The target is an mRNA interferase from Clostridia.

Target sequence: MAGRIYRGDLYYVDLEPVVGSEQGGLRPALIIQNNIGNFYSPTVIVAALSGRIETKAKMPTHHLIKANGRLEDDSLVLLEQIRTVDKSRLHEFAGHLNESDMLDVDKCLAISIALDKLYSSR

Starting binder: MPRLFRFFNRDERFDILLRAFEEFLELTGNENEEGEEALRAIRRMLENGFDVRSAFDEAGIVMIEGGLFDEFREYLERKLEEELERKR

In silico complex, binder last:
């Protein structure tokens, strides 16, 4: 993609190397960094996606998204598998999540980093 | 991003933003290629399920680089206030 990177975009991202239970490999990941950071920083913050939905279905930090023309399979966005990566790790654009999905992602992220009290207080 | 957006639905948010941004570019003499490209990007965002936050940030980047971000945000807030008054 020759254009800008936006929060809510999906990209295939090279997540290697990893240690232990870290989510690795070349896989779809969700851009969760704010857009000013996305435009000006050499790095972005991503959440890994996993296709192993049956083994991870009940964690409050996971959000299910449906396959689309660019994302081959239904996937879980893993808001506990967040990383800062250099933009050079980003490969093929894989879609953009709608507002409804991003609201759910926001709730999962807040839980993951213990900001859920602030999110739910209004 | 202006908090008054919360009083509008998604279509209204994009309409107000697009009109305000286009008007502001005209008023400040910044009808140029960068502004036109941003307007096209925002229209694509509307068509592709983006939240208005991304559209506001796109307009915002153009205004930051032109040194007019604070002025644009104030202009947009006034437009939102005007639209909210129309709803009463």
């Amino acid at each position: 993609m020759a254009g800008r990177i936006y929060r809510g975009d999906l990209y295939y991202v090279d997540l290697e190397p990893v240690v232990g239970s870290e989510q690795g490999g070349l896989r779809p990941a969700l851009i969760i960094q704010n857009n000013i950071g996305n435009f000006y920083s050499p790095t972005v913050i991503v959440a890994a996606l996993s296709g192993r939905i049956e083994t991870k279905a009940k964690m409050p930090t996971h959000h299910l998204i449906k396959a689309n023309g660019r994302l081959e399979d239904d996937s879980l966005v893993l808001l506990e598998q967040i990383r800062t990566v250099d933009k050079s790790r980003l490969h093929e654009f894989a879609g953009h999540l709608n507002e409804s999905d991003m609201l759910d992602v926001d709730k999962c992220l807040a839980i993951s980093i213990a900001l859920d009290k602030l999110y739910s207080s209004r | 991003m202006p908090r008054l957006f919360r009083f509008f639905n998604r279509d209204e948010r994009f309409d107000i933003l697009l009109r305000a941004f286009e008007e502001f570019l005209e008023l400040t003499g910044n009808e140029n290629e960068e502004g036109e490209e941003a307007l096209r990007a925002i229209r694509r965002m509307l068509e592709n399920g983006f939240d208005v936050r991304s559209a506001f940030d796109e307009a915002g980047i153009v205004m930051i680089e032109g040194g007019l971000f604070d002025e644009f945000r104030e202009y947009l807030e006034r437009k939102l206030e005007e639209e909210l008054e129309r709803k009463r």

All structures and outcomes here come from computational prediction of the binding interface, not from measurement.

## S54W + E58Y

S54W + E58Y, both in the binder's helix 4, comes out far behind the starting design, our first reference. In that design, S54 hydrogen-bonds to target N35, while E58 forms a salt bridge with target R4 and a hydrogen bond with target Y6. The mutant cannot be placed reliably, perhaps because bulky aromatics disrupt this polar network.

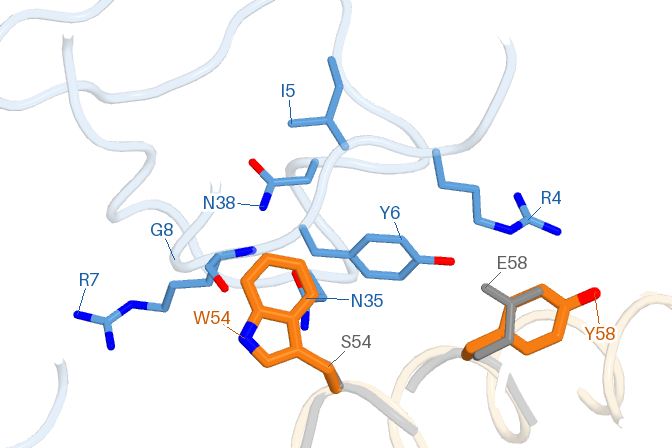
S54W + E58Y overlaid on the earlier pose near target R4, Y6 and N35, with old side chains gray, new ones orange and target residues blue. In every panel, a dashed line is a polar contact in that particular model; the text follows the consensus of the predictions, so the two can differ.

## R10L + I64N

The prediction puts R10L + I64N far behind, with no dependable binding pose. In the reference, R10 in helix 2 grazes target E99, and I64 in helix 4 grazes target Y40. Such light contacts do little to explain the drop.

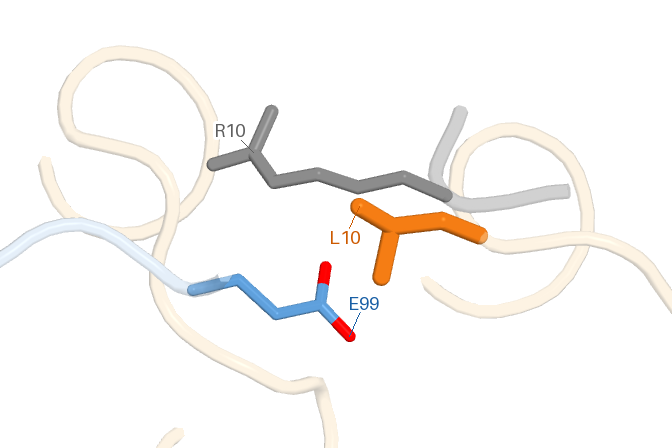
R10L beside target E99.

## F50W + D51A

The loop replacements F50W + D51A come out ahead and become the reference. W50 rests against target Y6 and H96, as F50 did, with a larger ring. A51 stays against target E99 but drops D51's negative charge, probably relieving repulsion. Elsewhere, binder R10 and the V52 backbone engage E99, and binder E65 hydrogen-bonds to target Y40.

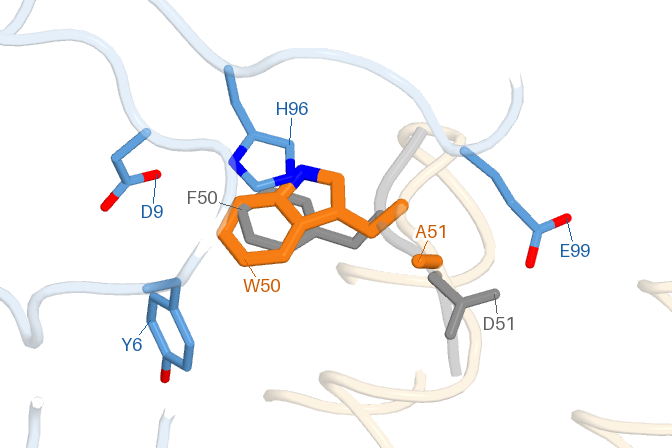
F50W + D51A with target Y6, D9, H96 and E99.

## V52K + I64A

V52K + I64A, in helix 4, falls far behind. The reference's V52 backbone hydrogen-bonds to target E99, and I64 brushes target I36 and Y40. The mutant's placement is uncertain; removing hydrophobic bulk may unsettle the helix.

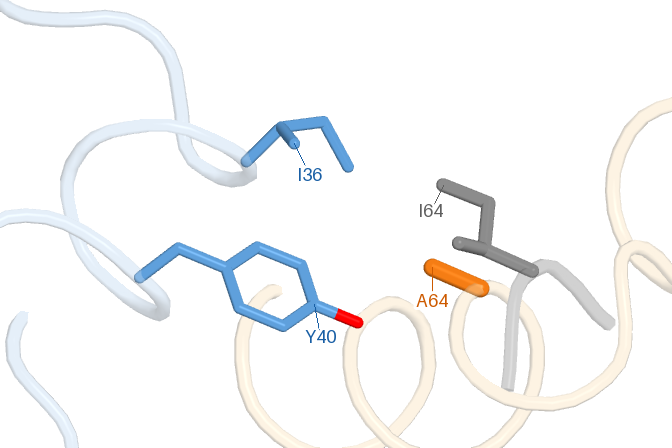
I64A overlaid on the earlier pose, by target I36 and Y40.

## A51V + E58Y

With A51V + E58Y, the binder lands far behind and finds no convincing pose. Tyrosine cannot reproduce E58's salt bridge to target R4, and branched valine may crowd the loop where A51 meets target E99. Either could be responsible.

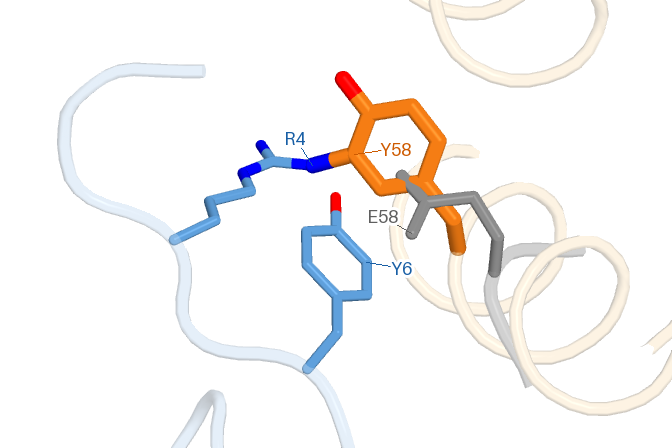
E58Y near target R4 and Y6.

## R10L + E65I

R10L + E65I also comes out far behind, without a trustworthy pose. Leucine removes R10's positive charge beside target E99, and isoleucine cannot make the hydrogen bond from E65, in helix 4, to target Y40. Both sites plausibly prefer polar side chains.

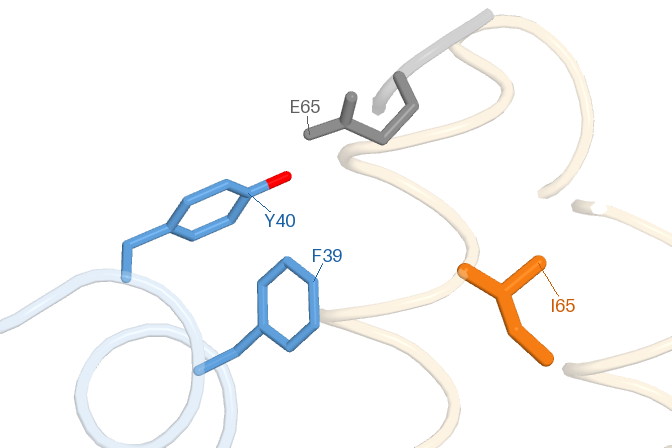
E65I overlaid on the earlier pose, near target F39 and Y40.

## R13S + A41P

R13S + A41P trails the reference. In helix 2, serine gives up R13's faint contact with target E99. In helix 3, P41 skims target M1 and A2, where alanine had no lasting contact, but proline may distort the helix. Binder V52 also loses its backbone bond to E99.

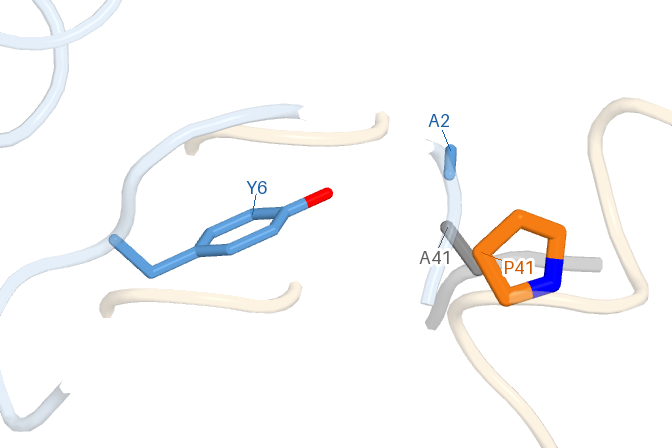
A41P near target A2 and Y6.

## L46K + S54N

L46K + S54N moves ahead in the prediction and is the new reference. Position 46, in helix 3, has no consistent target contact either way. N54 keeps serine's hydrogen bond to target N35, adds one to the target's R7 backbone and touches Y6. The longer amide's reach is the likelier source of the gain.

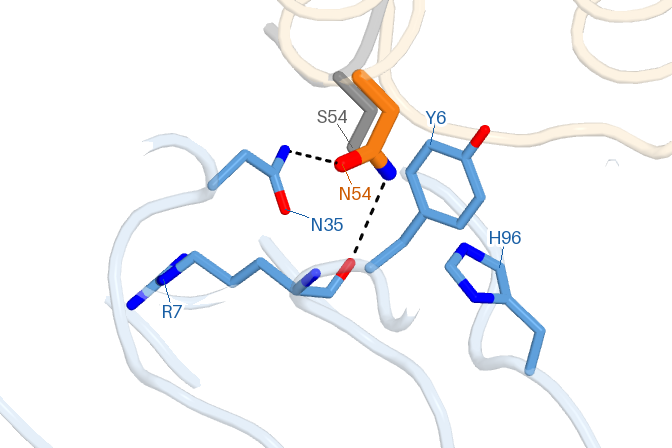
S54N among target Y6, R7, N35 and H96.

## A51W + R53F

A51W + R53F ends up far behind, with no reliable placement. In the reference, A51 sits against target E99, and R53, in helix 4, only brushes target N35. Large aromatics may not fit these polar surroundings.

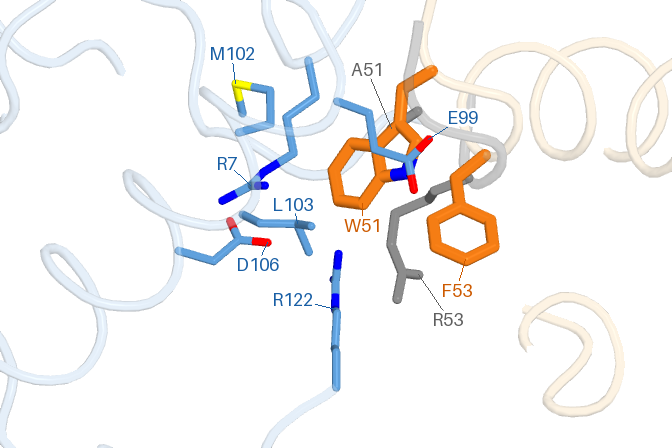
A51W + R53F near target R7, E99, M102 and D106.

## F14S + V52I

The prediction leaves F14S + V52I far behind. I52 only grazes target E99, without valine's backbone bond, and binder I61 loses target I36. Position 14, in helix 2, has no regular target contact, so serine may instead weaken the binder's own core.

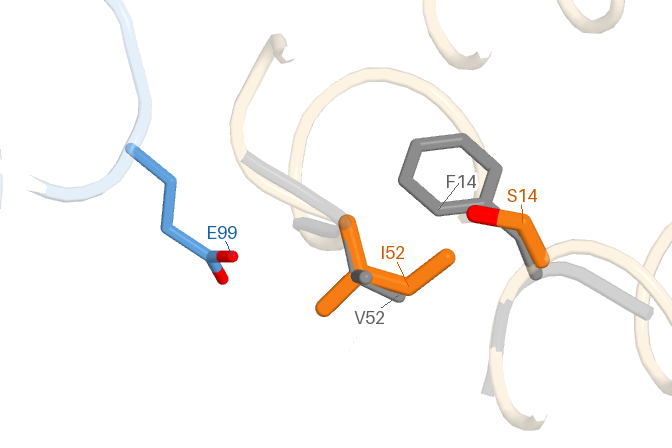
V52I + F14S, with target E99.

## V52I + M63A

V52I + M63A comes out about level, and the reference stays. I52 again trades the backbone bond for a glancing contact with target E99, while position 63, in helix 4, stays off the interface. Isoleucine thus looks tolerable, which points to F14S in the previous drop.

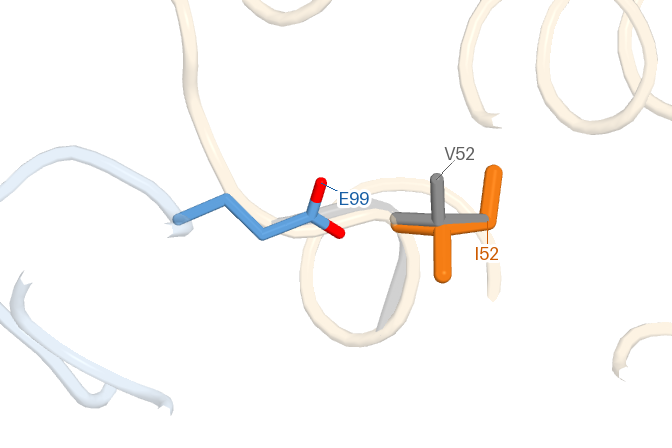
V52I beside target E99.

## R10Q + I64S

R10Q + I64S finishes behind. Q10 still lies against target E99 but carries no charge, and small, polar S64 loses the light contact with target I36 and Y40. Binder E58 gains contact with target R4, but V52's bond to E99 and I61's contact with I36 disappear.

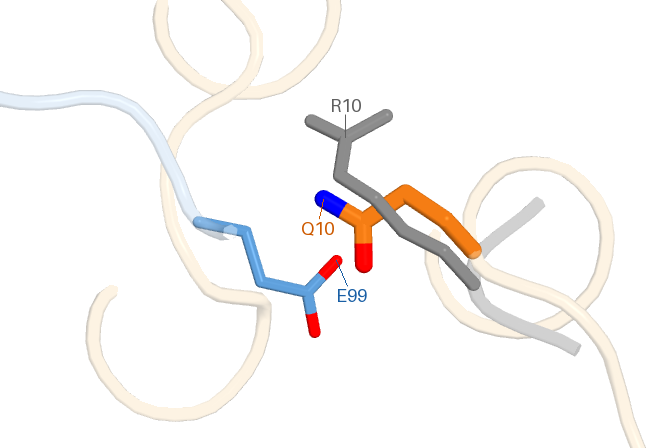
R10Q next to target E99.

## A51K + N54I

A51K + N54I comes out far behind, its pose unresolved. Isoleucine cannot make N54's side-chain hydrogen bonds to target N35 and the R7 backbone. Lysine might complement target E99 in charge, but may be too long for alanine's spot.

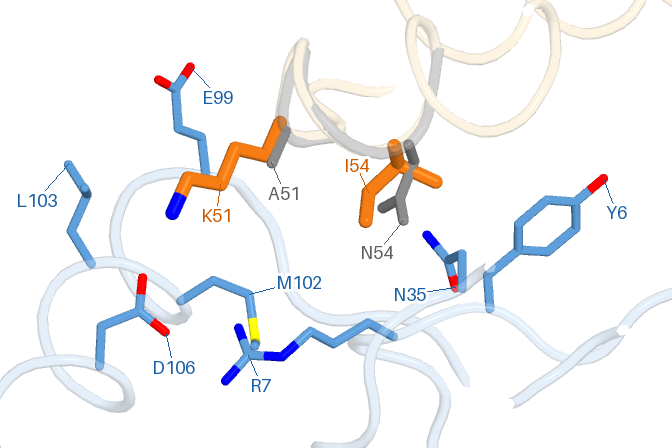
N54I + A51K near target Y6, R7, N35 and E99.

## A41L + I61V

A41L + I61V slips behind the reference. In helix 4, I61 spans target I36, F39 and Y40, whereas shorter valine reaches only F39, a plausible cost. L41 brushes target Y6 where alanine brushed M1, and binder W50 loses contact with M1.

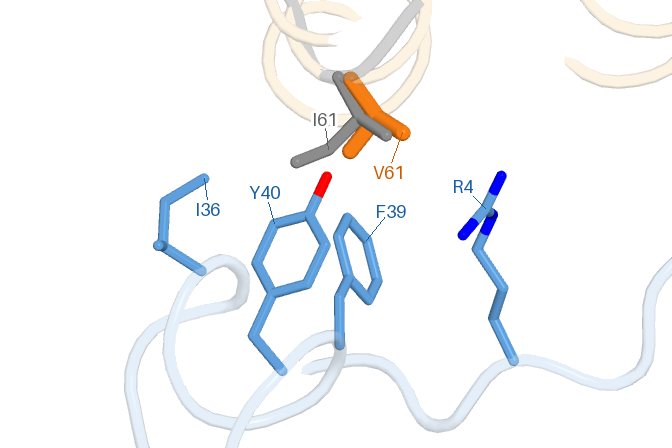
I61V facing target I36, F39 and Y40.

## M45F + G60A

M45F + G60A comes out ahead and takes over as the reference. In helix 3, M45 touched target M1 and Y6; F45 meets only Y6, perhaps with a better aromatic fit. A60, like glycine, stays clear of the target but may steady helix 4. The gain comes despite binder W50, N54 and I61 losing contact with target M1, Y6 and Y40, respectively.

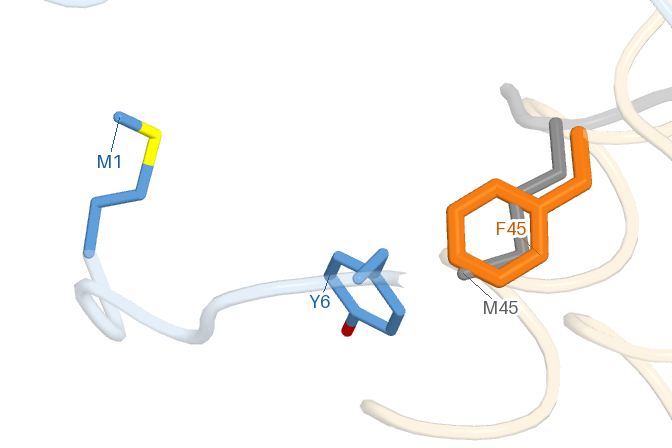
M45F with target M1 and Y6.

## F45M + G49S

F45M + G49S drops far behind. M45 still meets target Y6, and loop residue S49 keeps glycine's backbone-to-backbone hydrogen bond with target E99. Binder N54 regains Y6, but V52 loses its bond to E99 and E58 its packing against Y6. Since methionine served in earlier references, the loop may need glycine's flexibility.

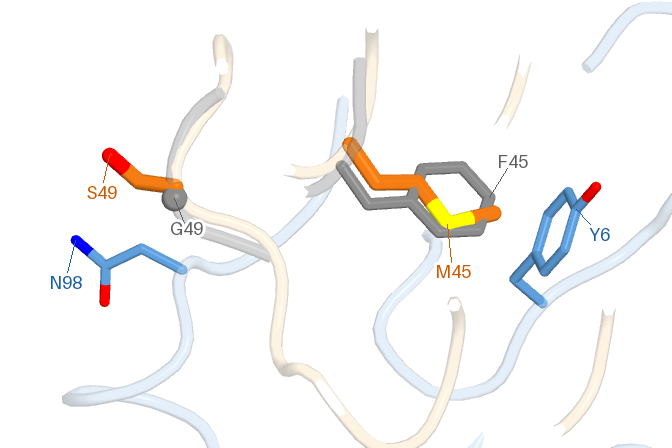
G49S + F45M near target Y6 and N98.

## W50H + A51L

In the prediction, W50H + A51L is far behind despite new contacts. H50 keeps target H96 and hydrogen-bonds to target D9, but leaves Y6. L51 extends beyond target E99 to N98 and M102. The loop probably shifts: binder N48 gains a backbone bond to H96, while R10's salt bridge and G49's backbone bond to E99 vanish.

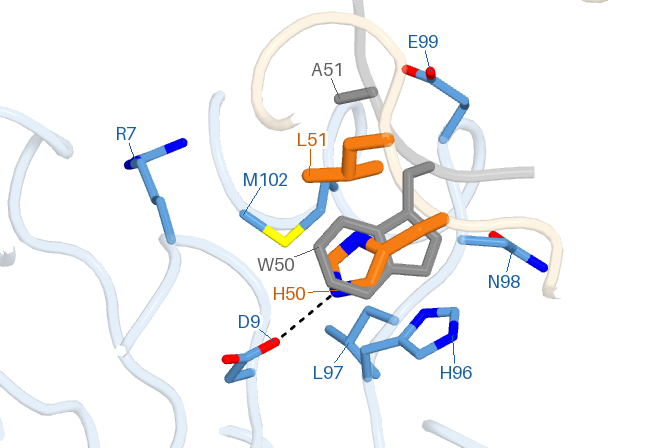
W50H + A51L among target D9, H96, N98, E99 and M102.

## N54D + D57E

N54D + D57E, in helix 4, comes out behind. D54 keeps target N35 but loses the R7 backbone, probably because aspartate lacks asparagine's hydrogen-bond donor. D57 hydrogen-bonded to N35; longer E57 bonds to that residue's backbone and also reaches target I36. Binder I64 settles against I36, but E58 loses its hold on target Y6.

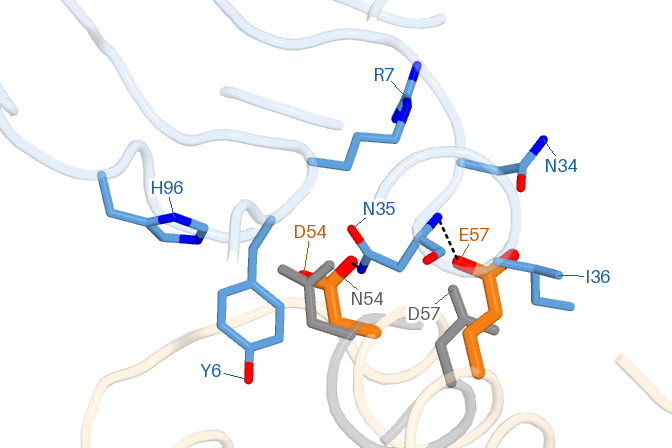
N54D + D57E near target Y6, R7, N35 and I36.

## What this target wants

The best design carries F50W + D51A, L46K + S54N and M45F + G60A. It comes out far ahead of the start, with a confidently predicted interface.

Final binder: MPRLFRFFNRDERFDILLRAFEEFLELTGNENEEGEEALRAIRRFKENGWAVRNAFDEAAIVMIEGGLFDEFREYLERKLEEELERKR

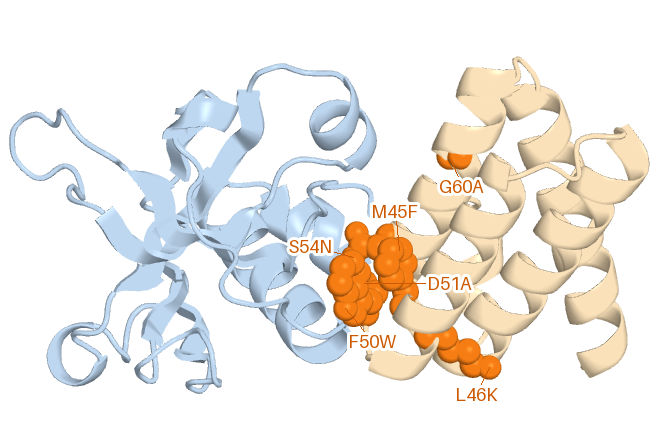
The final complex, with the target pale blue, the binder pale orange and side chains that differ from the start as orange spheres.

The predictions favor aromatic side chains at binder positions 45 and 50, against target Y6 and, for W50, H96. Around target E99, they favor a compact loop with G49 and an uncharged A51, valine or isoleucine at 52, and a positive R10 for the salt bridge.

Along helix 4, the favored pattern is asparagine at 54 for target N35 and the R7 backbone, aspartate at 57 for N35, and glutamate at 58 for R4 and Y6. Farther along, I61 provides hydrophobic contact with target I36 and F39, and E65 hydrogen-bonds to Y40.

The predictions argue against negative charge or bulk at 51, hydrophobic replacements for the polar contacts, proline in helix 3, and shrinking F14, I61 or I64. Because every mutant pairs two replacements, these single-position preferences remain inferences.